User: The target is the 8-oxo-dGTP diphosphatase YtkD from Bacillota.

Target sequence: MKVSFYESVAEHDLKFAVIISRYLKQWVFCKHKQRKTFEIPGGHRENGESIEACARRELYEETGAVTYTLERLCDYGVVEKTGSKESFGTIFYAEIEKMADLPDSEIEKIFLSKELPECWTYPEIQPYMIDEYKRRRGS

Starting minibinder: QVLTDEEAFRAFVERNARFVQRDLDEALARGASERIVQFFRGMLAMTGRQLAQPENYLEEFRRVQRQ

Co-folded model of the target and the binder:
Amino acid sequence: MKVSFYESVAEHDLKFAVIISRYLKQWVFCKHKQRKTFEIPGGHRENGESIEACARRELYEETGAVTYTLERLCDYGVVEKTGSKESFGTIFYAEIEKMADLPDSEIEKIFLSKELPECWTYPEIQPYMIDEYKRRRGS
Amino acid sequence: QVLTDEEAFRAFVERNARFVQRDLDEALARGASERIVQFFRGMLAMTGRQLAQPENYLEEFRRVQRQ
Repeated sequence: MKVSFYESVAEHDLKFAVIISRYLKQWVFCKHKQRKTFEIPGGHRENGESIEACARRELYEETGAVTYTLERLCDYGVVEKTGSKESFGTIFYAEIEKMADLPDSEIEKIFLSKELPECWTYPEIQPYMIDEYKRRRGS
Repeated sequence: QVLTDEEAFRAFVERNARFVQRDLDEALARGASERIVQFFRGMLAMTGRQLAQPENYLEEFRRVQRQ
């Protein structure tokens, strides 16, 4: 499995949005309940959505974020096995101002931390997305 | 010119509402499912509630902005 980063991919090829998020100077993660692993918020683009619309919808559905700034960082591609087709998505960054009180008690699916996790659900992808974010934000 | 906290909050929410409105308009034009359309209608309604009663949101807004 290999992840690559791109400045631009045609929108119709973009299938996923990933949103690296901060709230109150903490990273926002989704915690996998049974695996005890962490994920960056995100999900699949639906028919009729732009990739940015997908990012806003997935951010709300996974974290409850209502009000935020949202910035596109780059596109990415993943090849699972040698010879398989590359699948594409977009990485966004969000500074969250307000999270909604969601009706269900899925708050335990959200984890706020000043530190990045070591135990990722997708360890061959998600740490590299964070590294690319840091490279683009840092000098 | 310095904006008051309420003016800054309203500007921030209005900017978010413009993006949500664009997402809704594109979803409608592209024939998105009813679920997706209703999702963005709901998001737009949330921004309307924030603008109608900004006092309910100002303390959290101030806290986040002053970190």

Reply: All structures and binding outcomes here are computer predictions, not measurements.

User: Binder F19 rests against target R56. What does F19E do?

Reply: It is predicted to be strongly deleterious. E19 forms a salt bridge with R56 but sits near target E52, which loses its bridge to binder R22. Charge repulsion may outweigh the gain.

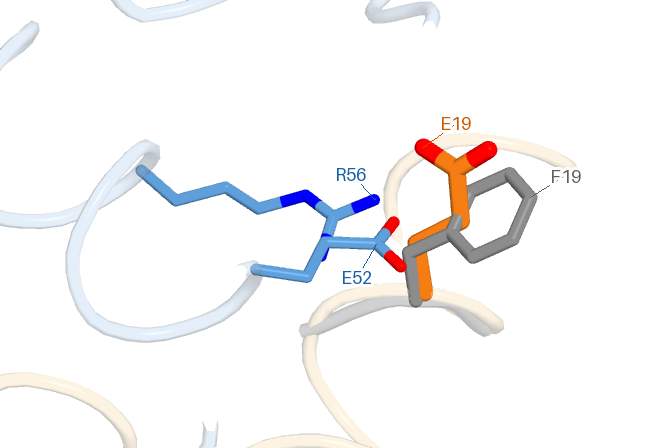
F19E beside target E52 and R56, with the old side chain gray, the new orange and the target blue. These views use one predicted model apiece and draw its polar contacts as dashes; a bond that most other predictions lack is treated as absent in the text.

User: What about I36E+R63I? I36 packs against target E46, E49 and R57, while R63 grazes Y23 and L24.

Reply: The variant badly underperforms in silico, with no reliable docking. An acid beside two target glutamates is a plausible cause, though the changes aren't separated.

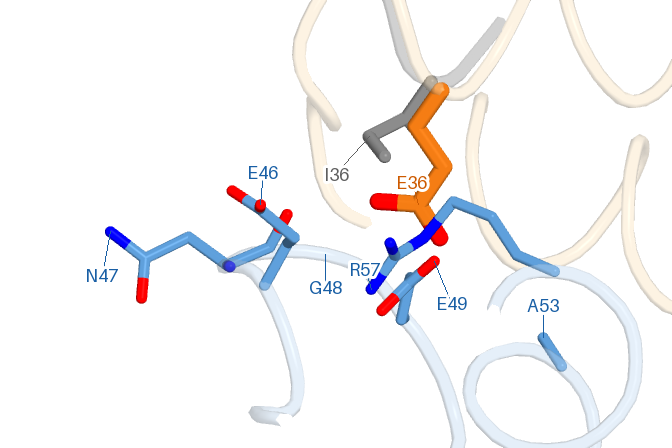
I36E overlaid on the earlier pose, near target E46, E49 and R57.

User: And F39Y, where the ring lies against target R57 and Y60?

Reply: This is predicted to be highly deleterious, leaving no trustworthy complex. Perhaps the added hydroxyl lacks room or a partner.

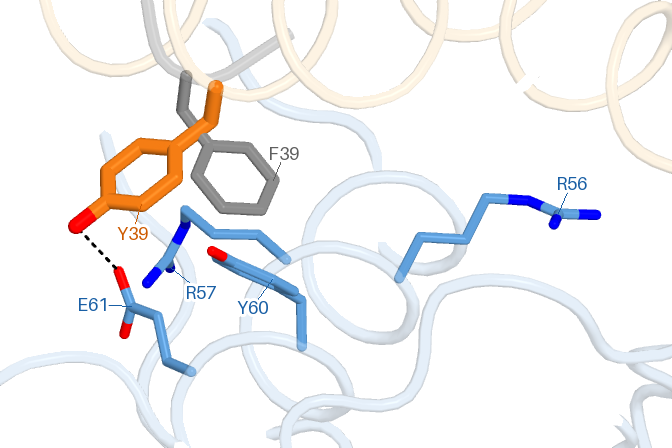
F39Y with target R56, R57, Y60 and E61.

User: Binder D23 touches target A53 and pairs with R56. How does D23E+I36L fare?

Reply: It falls far behind in silico and finds no convincing placement. Both changes preserve chemistry, suggesting that length or shape matters at one position or both.

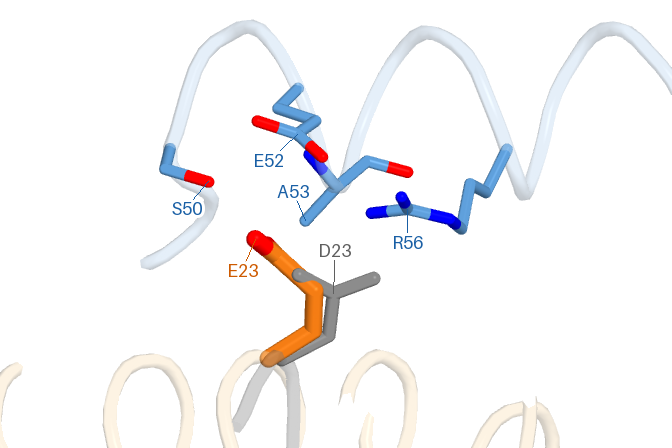
D23E overlaid on the earlier pose, near target A53 and R56.

User: Binder E60 hydrogen-bonds to target Y23 and salt-bridges K98. What about E60I?

Reply: The prediction is strongly deleterious, with no dependable binding mode. Isoleucine can make neither polar interaction, which probably explains it.

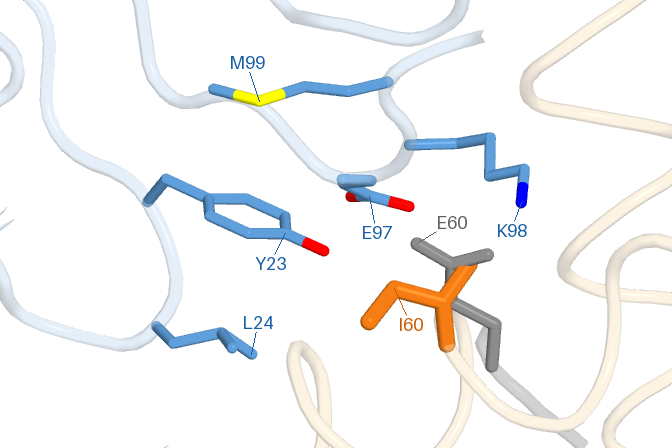
E60I with target Y23, K98 and M99.

User: And N16Q+R63E? N16 touches target T67 and hydrogen-bonds to the Y68 backbone; R63 has only its marginal contacts.

Reply: The pair outperforms the start in silico and is carried forward. Q16 still touches T67 but bonds to the target's V66 backbone, while E63 makes no lasting contact. Longer reach may help, but neither change can be credited alone.

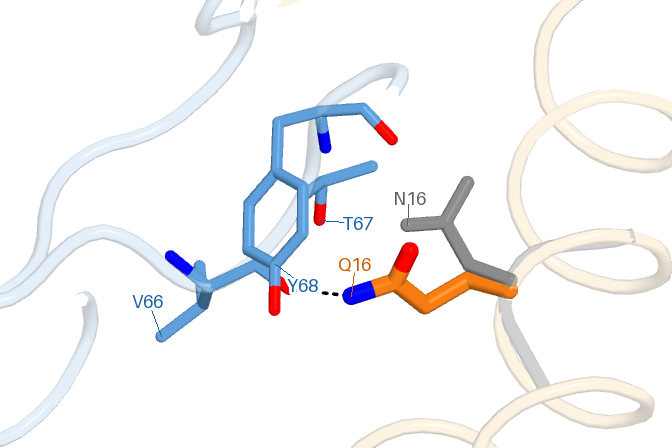
N16Q with target V66, T67 and Y68.

User: Binder Y57 leans on target K98. What does Y57D do?

Reply: It is predicted to be beneficial and joins the best design so far. D57 keeps the contact and adds a salt bridge, so opposite charge likely suits this lysine. Binder E60 also gains a hydrogen bond to the target's M99 backbone.

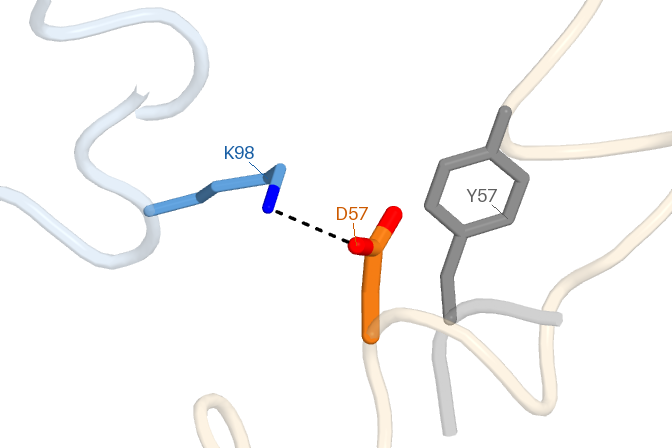
Y57D with target K98.

User: What about Q16E, given that Q16 bonds to the target's V66 backbone?

Reply: It underperforms the best design so far by a wide margin in silico. E16 trades that bond for a salt bridge with target R56. The backbone probably needs a hydrogen-bond donor, which an amide supplies and a carboxylate cannot.

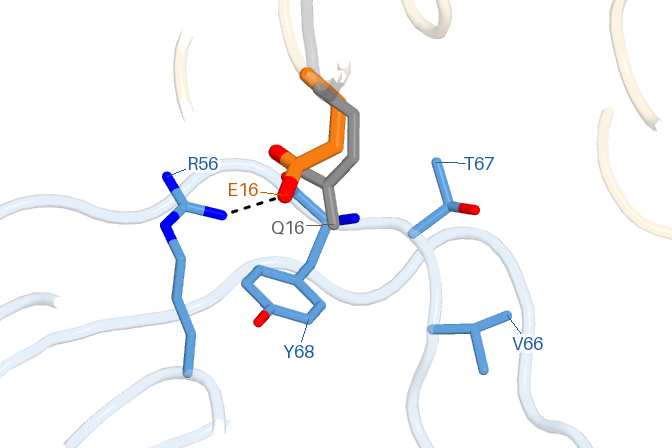
Q16E with target R56, V66, T67 and Y68.

User: Binder Q50 hydrogen-bonds to target T67. How does Q50M fare?

Reply: It outperforms the best design so far in silico and is kept. M50 gives up the bond and settles against target V66 and K98. A flexible, nonpolar chain seems to suit the valine and the lysine's hydrocarbon stem.

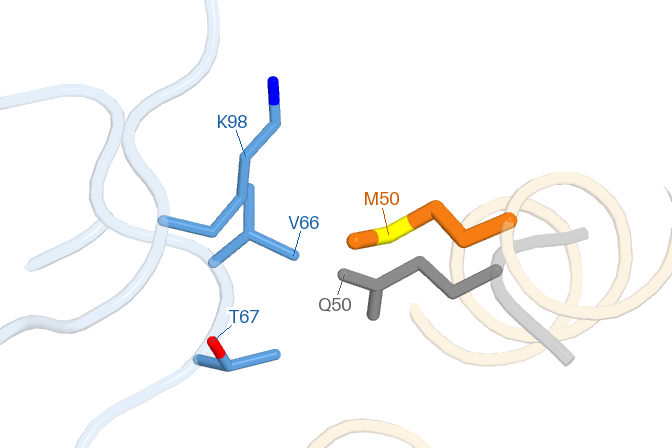
Q50M with target V66, T67 and K98.

User: F19 still rests on target R56. What does F19E do in this background?

Reply: Here it is predicted to be neutral and isn't kept. E19 again pairs with R56, but without close approach to target E52, which may explain the milder result.

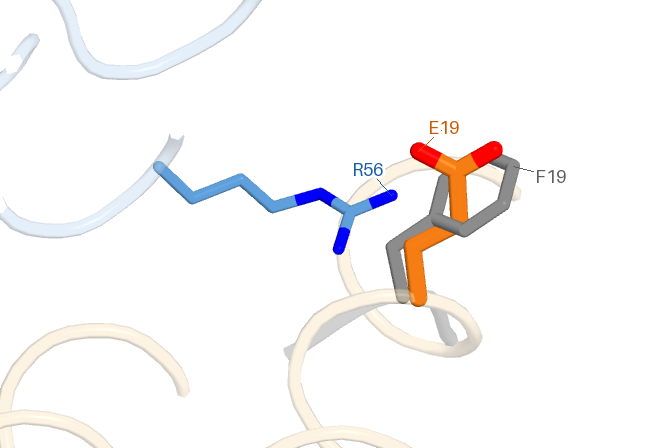
F19E with target R56.

User: And E14G+F19E? Binder E14 has no steady contact with the target.

Reply: Together they are predicted to be severely deleterious. The binder shifts, neither position holds a contact, and binder D57 and E60 lose their packing on target K98. Since F19E alone is tolerated here, glycine may be destabilizing the first helix.

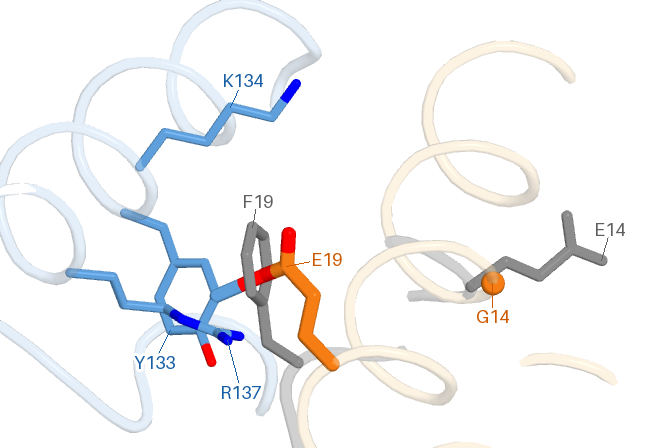
E14G+F19E, with the old binder overlaid on the new pose, and target Y133, K134 and R137.

User: Binder R35 salt-bridges target E46 and E61, though it lies near R57. What about R35S?

Reply: It underperforms sharply in silico, and the docking becomes uncertain. Serine probably lacks both the reach and the charge to hold those glutamates.

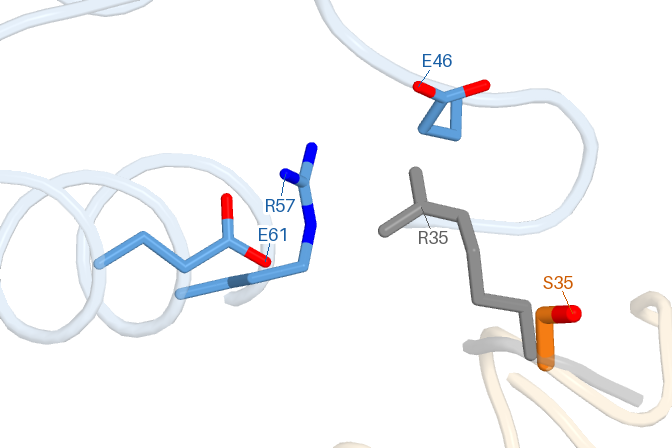
R35S overlaid on the earlier pose, near target E46, R57 and E61.

User: How about F40R+D57T? F40 covers target A53, and D57 pairs with target K98.

Reply: The predicted effect is strongly deleterious, with no credible complex. Putting charge on a nonpolar contact could be responsible, as could removing the salt bridge.

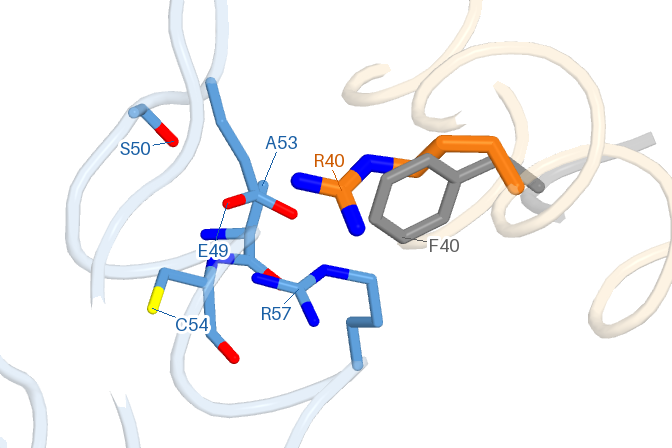
F40R overlaid on the earlier pose, near target E49, A53 and R57.

User: Binder E59 has no lasting target contact. What does E59P do?

Reply: It comes out neutral in silico and isn't adopted. P59 only brushes target D101. Binder E55 replaces D57 as a partner for target K98, perhaps offsetting that loss and the broken bond from binder E60 to target Y23.

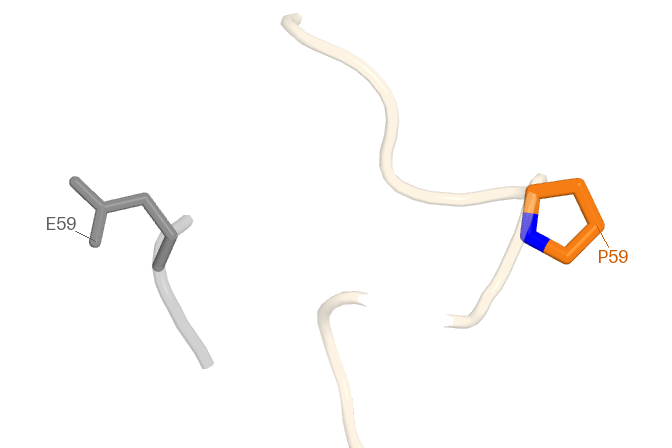
E59P, with the old binder overlaid on the new pose and no target residue close enough to draw.

User: And I36D, where I36 now packs against target E46 and R57?

Reply: A heavily deleterious effect is predicted, with no reliable placement. Aspartate likely loses the packing and repels E46. Every variant replacing I36 fares poorly, but only this one isolates the position.

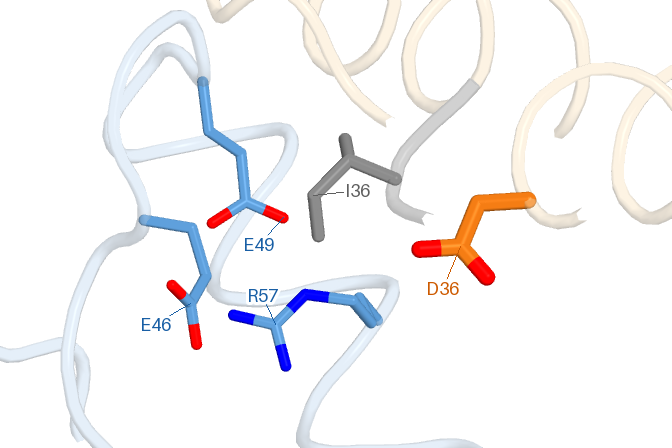
I36D overlaid on the earlier pose, near target E46, E49 and R57.

User: What about F40A+E63D? F40 sits on target A53, and E63 now touches target L24.

Reply: This variant underperforms in silico. A40 loses the contact and D63 hardly reaches L24, so reduced packing at either position may be the cause.

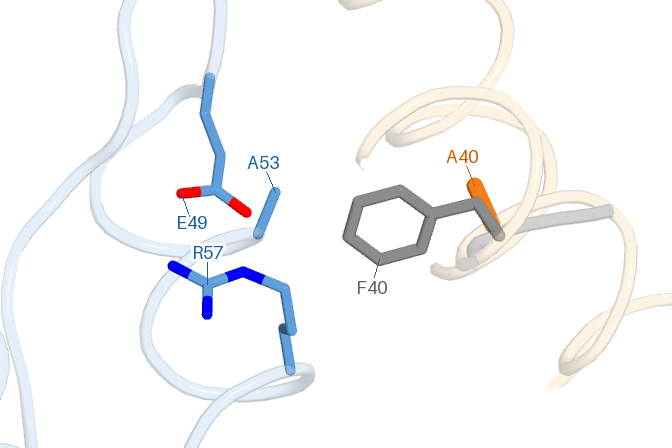
F40A with target E49, A53 and R57.

User: And A27N+M50Y? Binder A27 skims target G48, and M50 lies against V66 and K98.

Reply: The combination is predicted to be very deleterious, leaving the docking unresolved. Both side chains grow, so crowding is possible, but the contacts don't establish a cause.

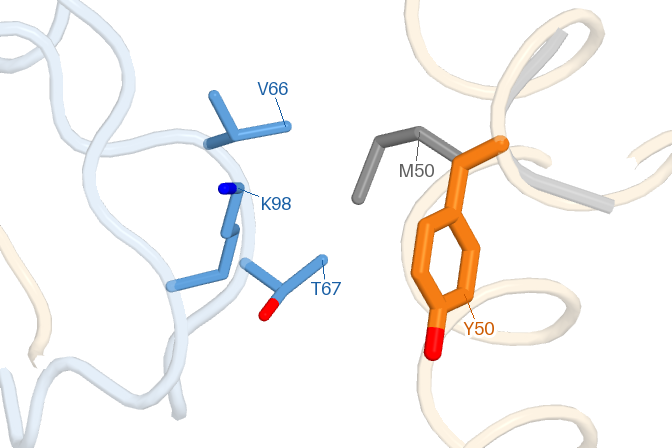
M50Y overlaid on the earlier pose, near target V66, T67 and K98.

User: Which design comes out best overall?

Reply: N16Q+Q50M+Y57D+R63E, which far outperforms the start in silico and has a confidently predicted interface.

Final sequence: QVLTDEEAFRAFVERQARFVQRDLDEALARGASERIVQFFRGMLAMTGRMLAQPENDLEEFREVQRQ

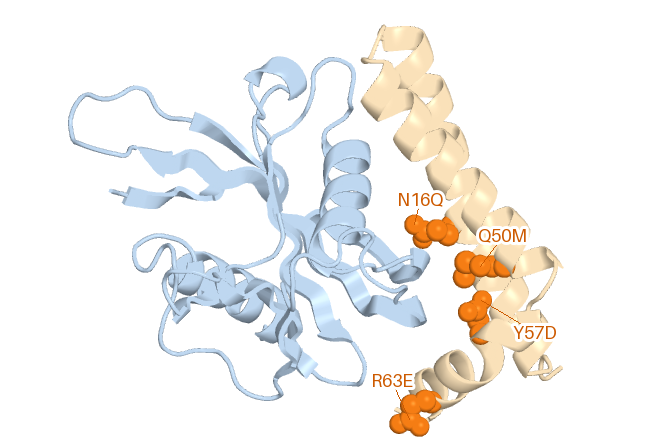
The final complex, with the target pale blue, the binder pale orange and changed side chains as orange spheres.

User: What does this target want from a binder?

Reply: The predictions favor nonpolar packing on the target helix bearing A53, R57 and Y60, supplied by binder I36, F39, F40 and M43, with M46 and M50 extending it to target V66. Around that patch, they favor matched charges: binder R35 for target E46 and E61, binder D23 for target R56, and binder D57 and E60 for target K98. At binder position 16, they prefer an amide that can bond to the target backbone.

They disfavor acids at binder positions 16 and 36, tyrosine at 39, and removing the charge at 35 or 60. An acid at 19 is neutral at best. Evidence on 23, 40 and 63, and against glycine at 14 or tyrosine at 50, comes only from paired changes. A new salt bridge alone does not guarantee better predicted binding: what it replaces and which charges lie nearby also seem to matter.